The target was dihydroneopterin aldolase from a Nitrososphaeria archaeon.

Target sequence: MYGCMVSRRHNPSALKYFSKLTDREHAIFEAGVSLGTIFHQLVGMPVNLGKKEELERALSNAFCTQPFRVKTEIKINVERIARGLIEPYNYGVIAPESLDVKVIVEYGDVRVKARLRWIDELGYPLMYIEDVT

Starting binder sequence: GYSYDFDPKTGELKIFDKDGNVVLTAKNVPNEEFAESFFEVYKKLKEEAKSDDEYTRWMAEQNIPILGIIAEVFSN

Here is the predicted structure of the unmutated complex.
């Protein structure tokens, strides 16, 4: 089973494959990978929207065990999910426009907050960095 | 390979492997059409987990537990 230890940096054996990056650049890369992974894992999943809060909590906890102390908050926008087939039970399938995801990554002493959400004006899900400290 | 059984009276879905073992259960599933959708997702993931393509295999292995979490939420 995977270990529970959170590493602040890549294993030295892995670092030799990287271009020379700052901790800031590593943190941003890992935040982007986290958002992309979550997106691909969730889009297409059938869900019970009547248990939205429980689902969000369970999914958020499932993604918090990743390396680099990722904190994950997953919100599912029920107004953006296909649901007409499931009234009155409020079941649906997660679509790209359904997801609002916040991820916090820590690499070395750097903390990155990243976001995935549907931007109506742009017509697509945007993955972007909100803050780097 | 995999098969499923859906009880429309209880909303219980069971997915079976080729040996007849129950590998996933969900309750309160609203109808057979949704049960079939759930089953097709499970089946696709299990087939992808056997892919010769390492990325496809890895992604499927990550998604199977997520589907299990979703099934658990249905059952609560």
């Amino acid at each position: 089973m995977y270990g529970c230890m959170v590493s602040r940096r890549h294993n030295p054996s892995a670092l030799k494959y990287f271009s020379k990056l700052t901790d800031r650049e590593h943190a941003i890369f890992e935040a982007g990978v986290s958002l992309g992974t979550i997106f691909h894992q969730l889009v297409g999943m059938p869900v019970n929207l009547g248990k939205k809060e429980e689902l969000e909590r369970a999914l958020s906890n499932a993604f918090c065990t990743q390396p680099f102390r990722v904190k994950t908050e997953i919100k599912i926008n029920v107004e953006r999910i296909a649901r007409g087939l499931i009234e009155p039970y409020n079941y649906g399938v997660i679509a790209p426009e359904s997801l609002d995801v916040k991820v916090i990554v820590e690499y070395g002493d750097v903390r990155v907050k990243a976001r995935l959400r549907w931007i109506d004006e742009l017509g697509y899900p945007l993955m972007y960095i909100e803050d780097v400290t | 390979g995999y098969s499923y059984d859906f009880d429309p009276k209880t909303g219980e879905l069971k997915i079976f492997d080729k040996d007849g073992n129950v590998v996933l259960t969900a309750k309160n599933v609203p109808n057979e059409e949704f049960a079939e959708s759930f089953f097709e997702v499970y089946k696709k993931l299990k087939e992808e987990a056997k892919s010769d393509d390492e990325y496809t295999r890895w992604m499927a292995e990550q998604n199977i537990p997520i589907l299990g979490i979703i099934a658990e939420v249905f059952s609560n």

All structures, and all verdicts on whether an edit strengthened, weakened or maintained binding, were computed rather than measured.

## Design 1: Val29 and Pro30

Editing Val29 to Leu and Pro30 to Ala in the starting binder, the first parent sequence, was predicted to be damaging. In this loop, Pro30 had rested against target Tyr89, while Val29 had no stable contact. The variant could not be placed reliably on the target. Loss of proline–aromatic packing or a change in loop shape may have been responsible.

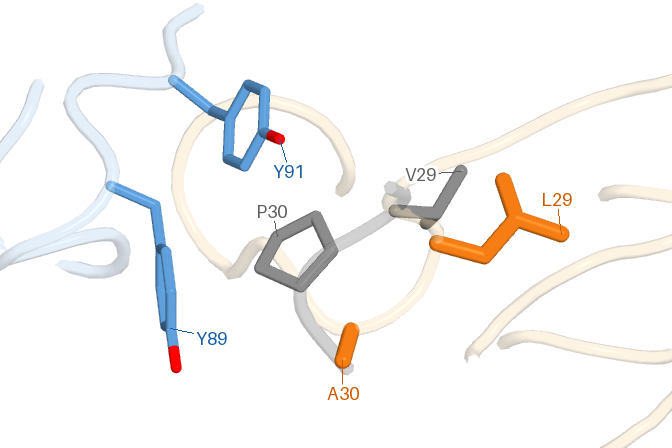
Val29 to Leu and Pro30 to Ala overlaid on the parent pose near target Tyr89 and Tyr91, with old side chains gray, new ones orange and target residues blue. Each close-up shows one of several predicted models, with close polar atoms joined by dashes; the description keeps to bonds found in a majority of the models.

## Design 2: Asn31, Phe34, Ile70 and Asn76

Predicted affinity fell with Asn31 to His, Phe34 to Val, Ile70 to Lys and Asn76 to Tyr. No dependable binding mode emerged. Binder Phe34 had covered target Pro46 and Tyr91, Ile70 had met target Met45 and Val47, and Asn76 had hydrogen-bonded to target Glu54. Burying lysine among nonpolar groups was one plausible cost among several.

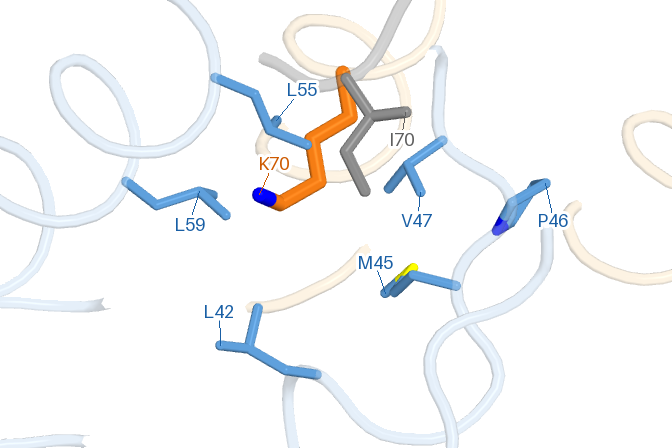
Ile70 to Lys overlaid on the parent pose, near target Met45, Pro46 and Val47.

## Design 3: Ser37 and Asn63

Ser37 to Lys with Asn63 to Gly was predicted to be advantageous, and this design became the parent sequence. In the first helix, lysine reached target Val93, where serine had made no lasting contact. In the second, glycine gave up asparagine's packing against target Gln41 and Met45 but hydrogen-bonded to Gln41 through its backbone, while binder Gln62 lost such a bond. Either edit could have supplied the gain.

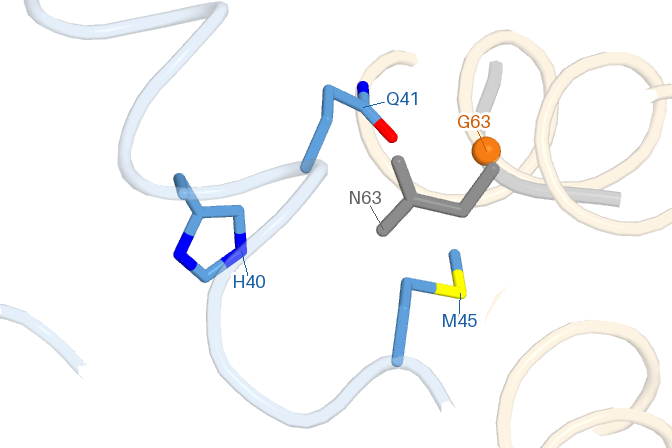
Asn63 to Gly beside target His40, Gln41 and Met45.

## Design 4: Asn31

Asn31 to Lys was expected to reduce affinity. In the parent sequence, this loop asparagine hydrogen-bonded to the backbone of target Glu87. Lysine found no consistent partner, suggesting that a short amide suited this stretch of backbone better than a long, flexible cation.

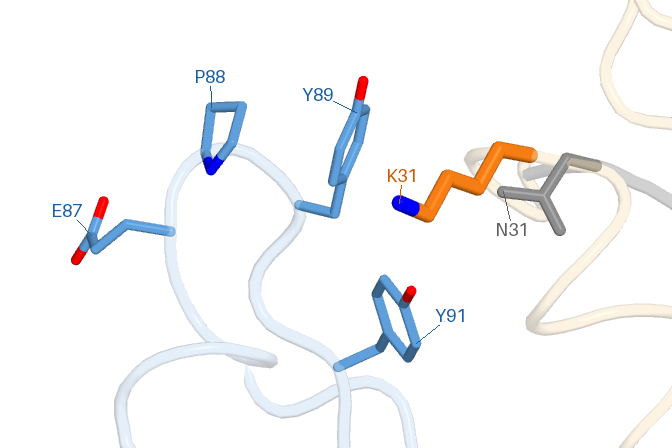
Asn31 to Lys near target Glu87, Pro88, Tyr89 and Tyr91.

## Design 5: Phe34, Phe38, Val41 and Phe74

A design combining Phe34 to Ile, Phe38 to Glu, Val41 to Thr and Phe74 to Gln was predicted to bind more weakly. All three phenylalanines had touched target Pro46, and none of their replacements did, although Thr41 now lay against it. Binder Glu38 and Gln74 hydrogen-bonded to target Tyr91, but these bonds apparently did not repay the lost nonpolar cover.

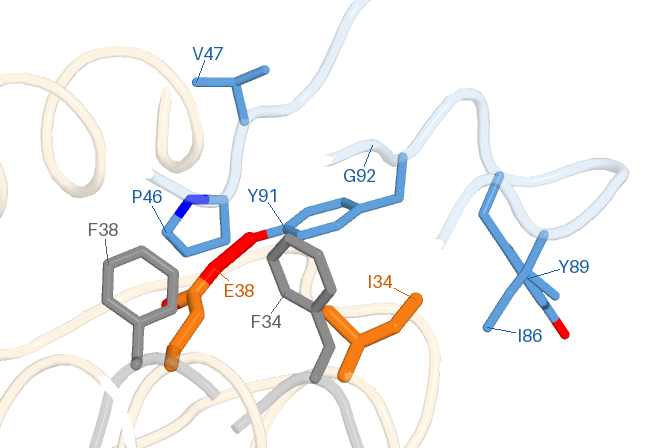
Phe34 to Ile and Phe38 to Glu near target Pro46, Ile86, Tyr89 and Tyr91.

## Design 6: Val73

Predicted affinity decreased with Val73 to Gln. Late in the second helix, valine had fitted against target Lys51, Glu54 and Leu55. Glutamine kept only Leu55 of these, its backbone hydrogen bond moved from target Lys51 to Asn48, and binder Asn76 lost its bond to target Glu54. A longer, polar side chain seemed to fit this site poorly.

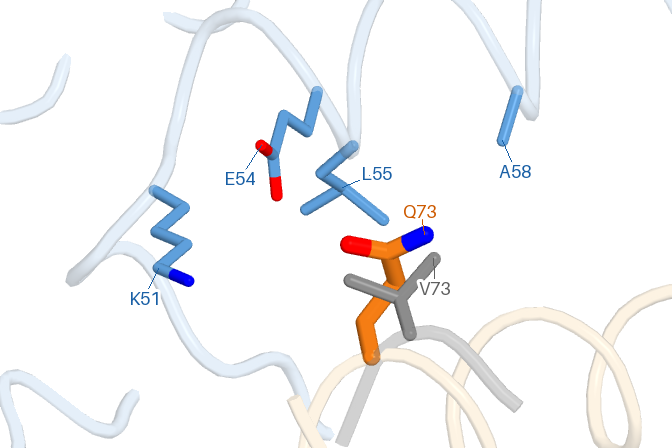
Val73 to Gln beside target Lys51, Glu54 and Leu55.

## Design 7: Lys37

Lys37 to Pro was predicted to be damaging. The contact with target Val93 disappeared, as did that between binder Phe34 and target Ile86, although the backbone of binder Phe74 gained a bond to target Lys51. Proline lacks an amide hydrogen and may also have distorted the first helix.

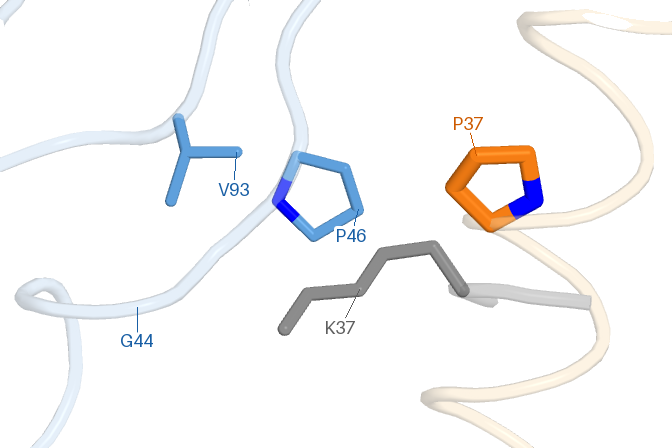
Lys37 to Pro near target Gly44, Pro46 and Val93.

## Design 8: Val73

With Val73 to Tyr, predicted affinity fell. The ring lay against target Glu54, Leu55 and Ala58 but gave up Lys51. Binder Asn76 traded its bond to target Glu54 for packing against Lys51, and binder Leu67 left target Pro46, suggesting that the extra bulk displaced the helix.

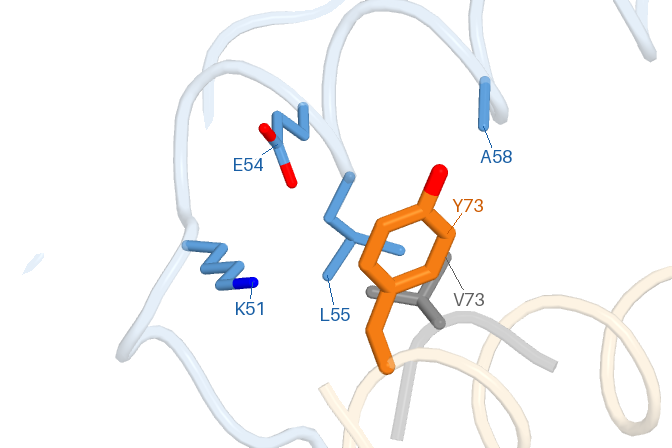
Val73 to Tyr beside target Lys51, Glu54, Leu55 and Ala58.

## Design 9: Asn31, Leu45, Leu67 and Phe74

Asn31 to Asp, Leu45 to Val, Leu67 to Thr and Phe74 to Gln were together expected to reduce affinity sharply. The complex could not be modelled with confidence. Binder Leu67 and Phe74 had between them covered the target strand from Met45 to Asn48, so polar replacements probably weakened that packing. Binder Asp31 may also have been repelled by target Glu87.

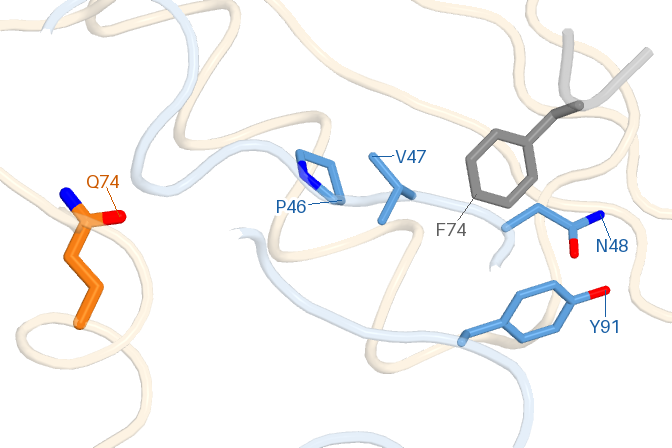
Phe74 to Gln overlaid on the parent pose, near target Pro46, Val47, Asn48 and Tyr91.

## Design 10: Asn31

The Asn31 to Gln design was predicted to bind more weakly. One extra methylene exchanged the bond to the backbone of target Glu87 for packing against target Tyr89 and Tyr91 and a bond to the latter. As with lysine, losing the backbone bond seemed costly, even though new contacts formed here.

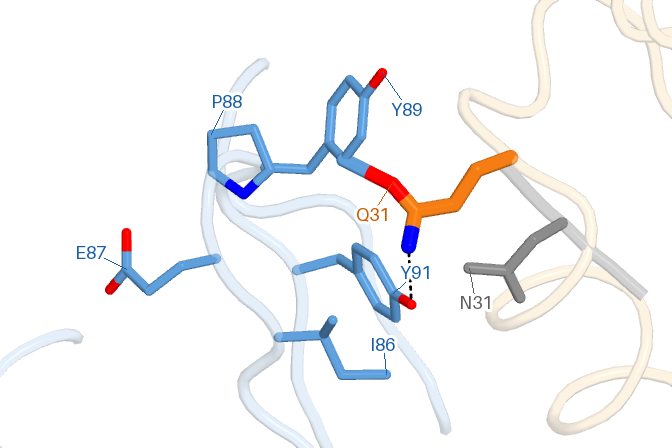
Asn31 to Gln near target Glu87, Tyr89 and Tyr91.

## Design 11: Phe74

Predicted affinity rose with Phe74 to Ile, which joined the parent sequence. Phenylalanine had touched target Pro46, Val47, Asn48 and Tyr91, whereas isoleucine touched only Asn48. However, binder Asn31 and Glu33 gained hydrogen bonds to target Tyr91. The smaller side chain may have let that tyrosine settle against other parts of the binder.

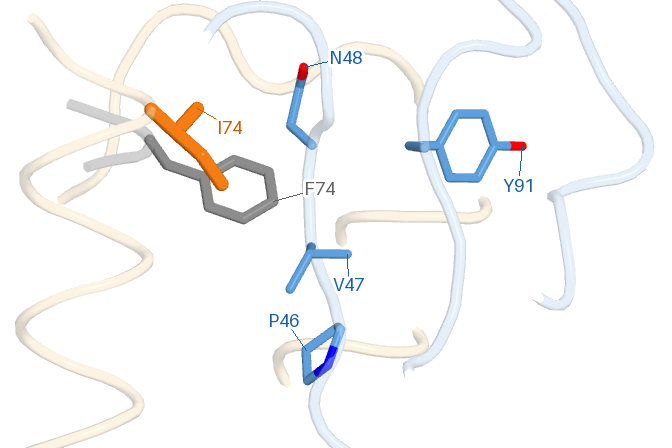
Phe74 to Ile beside target Pro46, Val47, Asn48 and Tyr91.

## Design 12: Phe38 and Pro65

Phe38 to Leu with Pro65 to Gln was predicted to be severely damaging. Leucine still met target Pro46, and neither residue at binder position 65 held a contact. Binder Glu33 lost its bond to target Tyr91, and binder Ile66 exchanged target Gln41 for Leu59. These modest shifts did not explain so large a drop.

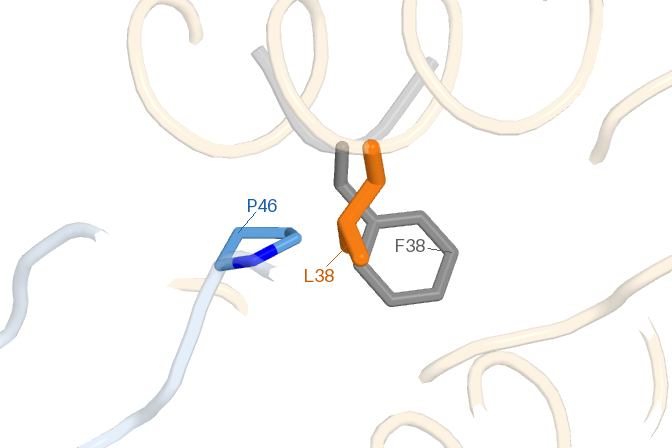
Phe38 to Leu beside target Pro46.

## Design 13: Glu36, Trp58, Pro65 and Gly68

Predicted affinity increased with Glu36 to Arg, Trp58 to Glu, Pro65 to Gln and Gly68 to Lys, and all were carried forward. Unlike tryptophan, Glu58 lay against target Arg8 and bonded to its backbone, while binder Glu54 formed a salt bridge with the same arginine. Binder Gln65 grazed target Met5, Arg36 and Lys68 made no lasting contact, and Gly63 lost its bond to target Gln41. Engaging the target's N-terminal loop may have helped, as may removing proline and glycine from the second helix.

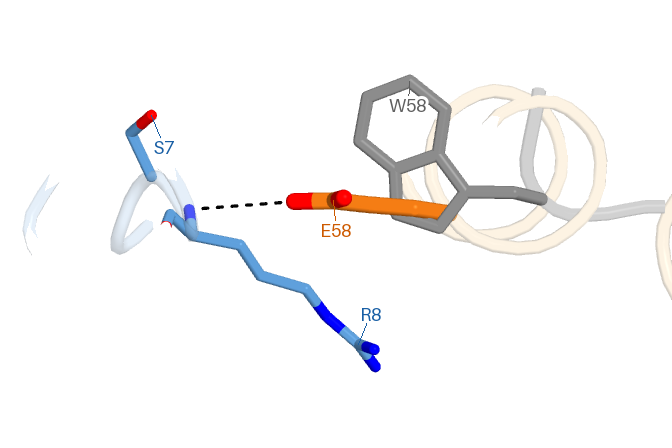
Trp58 to Glu near target Ser7 and Arg8.

## Design 14: Phe38 and Ile74

Phe38 to Glu with Ile74 to Asn was expected to reduce affinity greatly. The new residues still touched target Pro46 and Asn48, respectively, so the likely problem was their chemistry. Polar groups pay to shed water, and a proline ring offers a carboxylate no hydrogen bond in return.

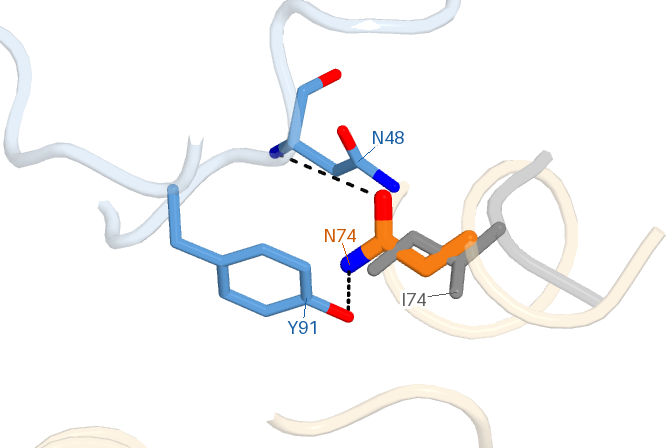
Ile74 to Asn beside target Asn48 and Tyr91.

## Design 15: Phe34 and Ile66

Predicted affinity fell steeply with Phe34 to Gln and Ile66 to Phe. The variant's position on the target was uncertain. Binder Phe34 had covered target Pro46, Val47 and Tyr91, and Ile66 had nestled among target Gln41, Leu42, Met45 and Phe63. Lost aromatic packing, crowding at position 66, or both could have been responsible.

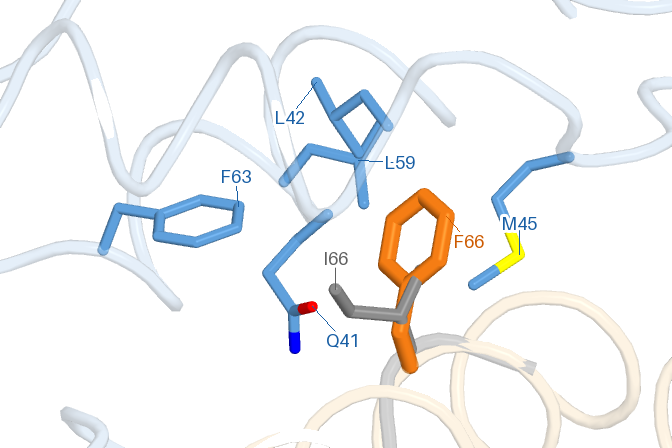
Ile66 to Phe overlaid on the parent pose, near target Gln41, Leu42, Met45 and Phe63.

## Design 16: Glu61

Glu61 to Arg was predicted to be tolerated, with affinity about unchanged, and was not retained. Glutamate had only brushed target Arg8. Arginine bonded to the backbone of target Ser7, but binder Glu54 and Glu58 lost their salt bridge and hydrogen bond to target Arg8. Gains and losses appeared to cancel.

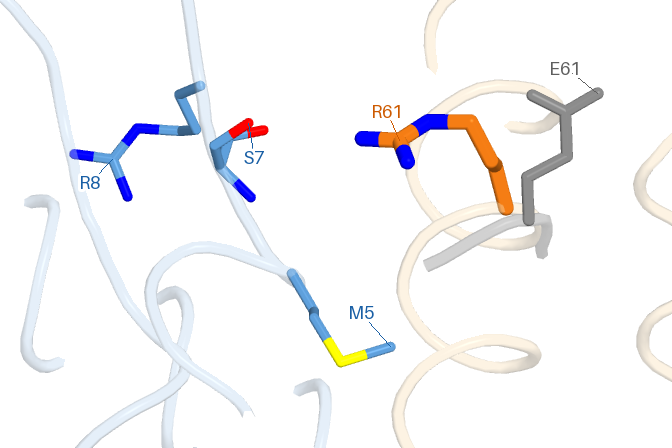
Glu61 to Arg near target Met5, Ser7 and Arg8.

## Design 17: Ala26 and Phe38

Ala26 to Val with Phe38 to Leu was expected to enhance affinity, and both entered the parent sequence. Position 26, on a binder strand, had no stable target contact before or after, and leucine kept target Pro46. Binder Pro30, Asn31 and Glu33 gained packing against target Pro88, Ile86 and Gly84, respectively, while binder Ile74 left target Asn48. The same leucine had featured in the steep predicted loss of design 12, so its effect probably depended on the surrounding sequence, or its partner edits dominated.

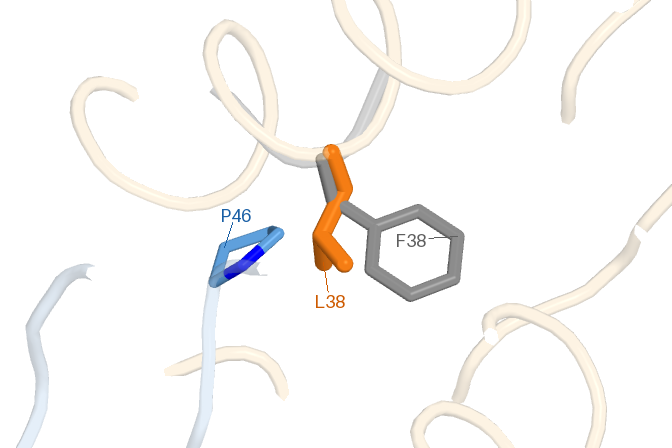
Phe38 to Leu next to target Pro46.

## Design 18: Phe34, Leu38, Met59 and Val73

A design with Phe34 to Ile, Leu38 to Phe, Met59 to Ile and Val73 to Ile was predicted to bind far more weakly. Binder Ile73 kept valine's partners, Phe38 added target Tyr91, and Ile59 lost packing against target Gln41. Binder Ile34 left target Pro46 and Val47 for Ile86 and Tyr89, and binder Asn31 lost its hold on target Ile86 and Glu87. This rearrangement was a plausible cause, though no edit was isolated.

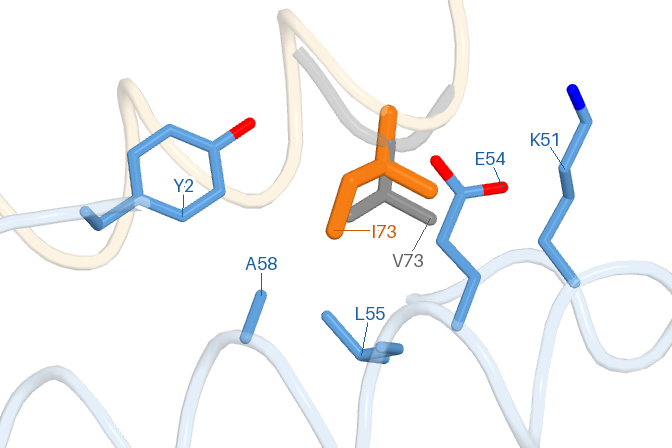
Val73 to Ile beside target Lys51, Glu54 and Leu55.

## What the target wanted from a binder

Design 17 was the best overall and was predicted to bind far more tightly than the starting binder. It carried Ala26 to Val, Glu36 to Arg, Ser37 to Lys, Phe38 to Leu, Trp58 to Glu, Asn63 to Gly, Pro65 to Gln, Gly68 to Lys and Phe74 to Ile.

Final binder sequence: GYSYDFDPKTGELKIFDKDGNVVLTVKNVPNEEFARKLFEVYKKLKEEAKSDDEYTREMAEQGIQILKIIAEVISN

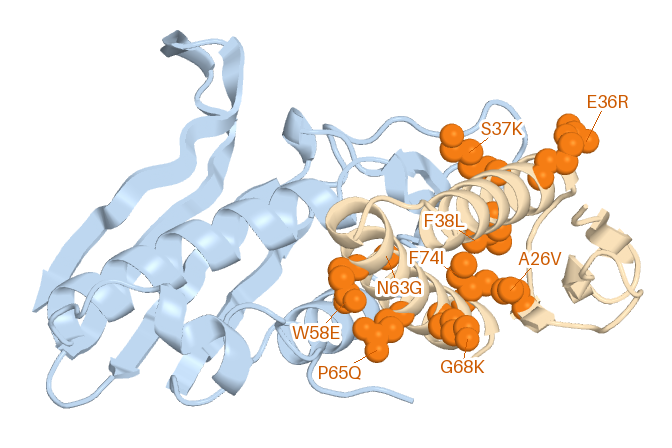
The final complex, with the target pale blue, the binder pale orange and side chains that differ from the start as orange spheres.

The predictions favored a nonpolar core over target Met45, Pro46 and Val47, supplied by an aromatic Phe34 and aliphatic Leu38, Val41, Ile66, Leu67 and Ile70 on the binder, although the evidence came from contacts and combined edits. Nearby, they preferred compact valine to glutamine or tyrosine at binder position 73, and isoleucine to phenylalanine at 74.

Around this core, the favored designs used the short amide of Asn31 to bond to the backbone of target Glu87, and the long chain of Lys37 to reach target Val93. They also placed binder Pro30 against the target's loop near Pro88, binder Met59 against target His40 and Gln41, and binder Glu58 beside target Arg8.

The predictions argued against polar or charged replacements in the core, longer side chains at binder position 31 and proline at 37. New hydrogen bonds were no assurance of higher predicted affinity when they came at the expense of existing packing or backbone recognition.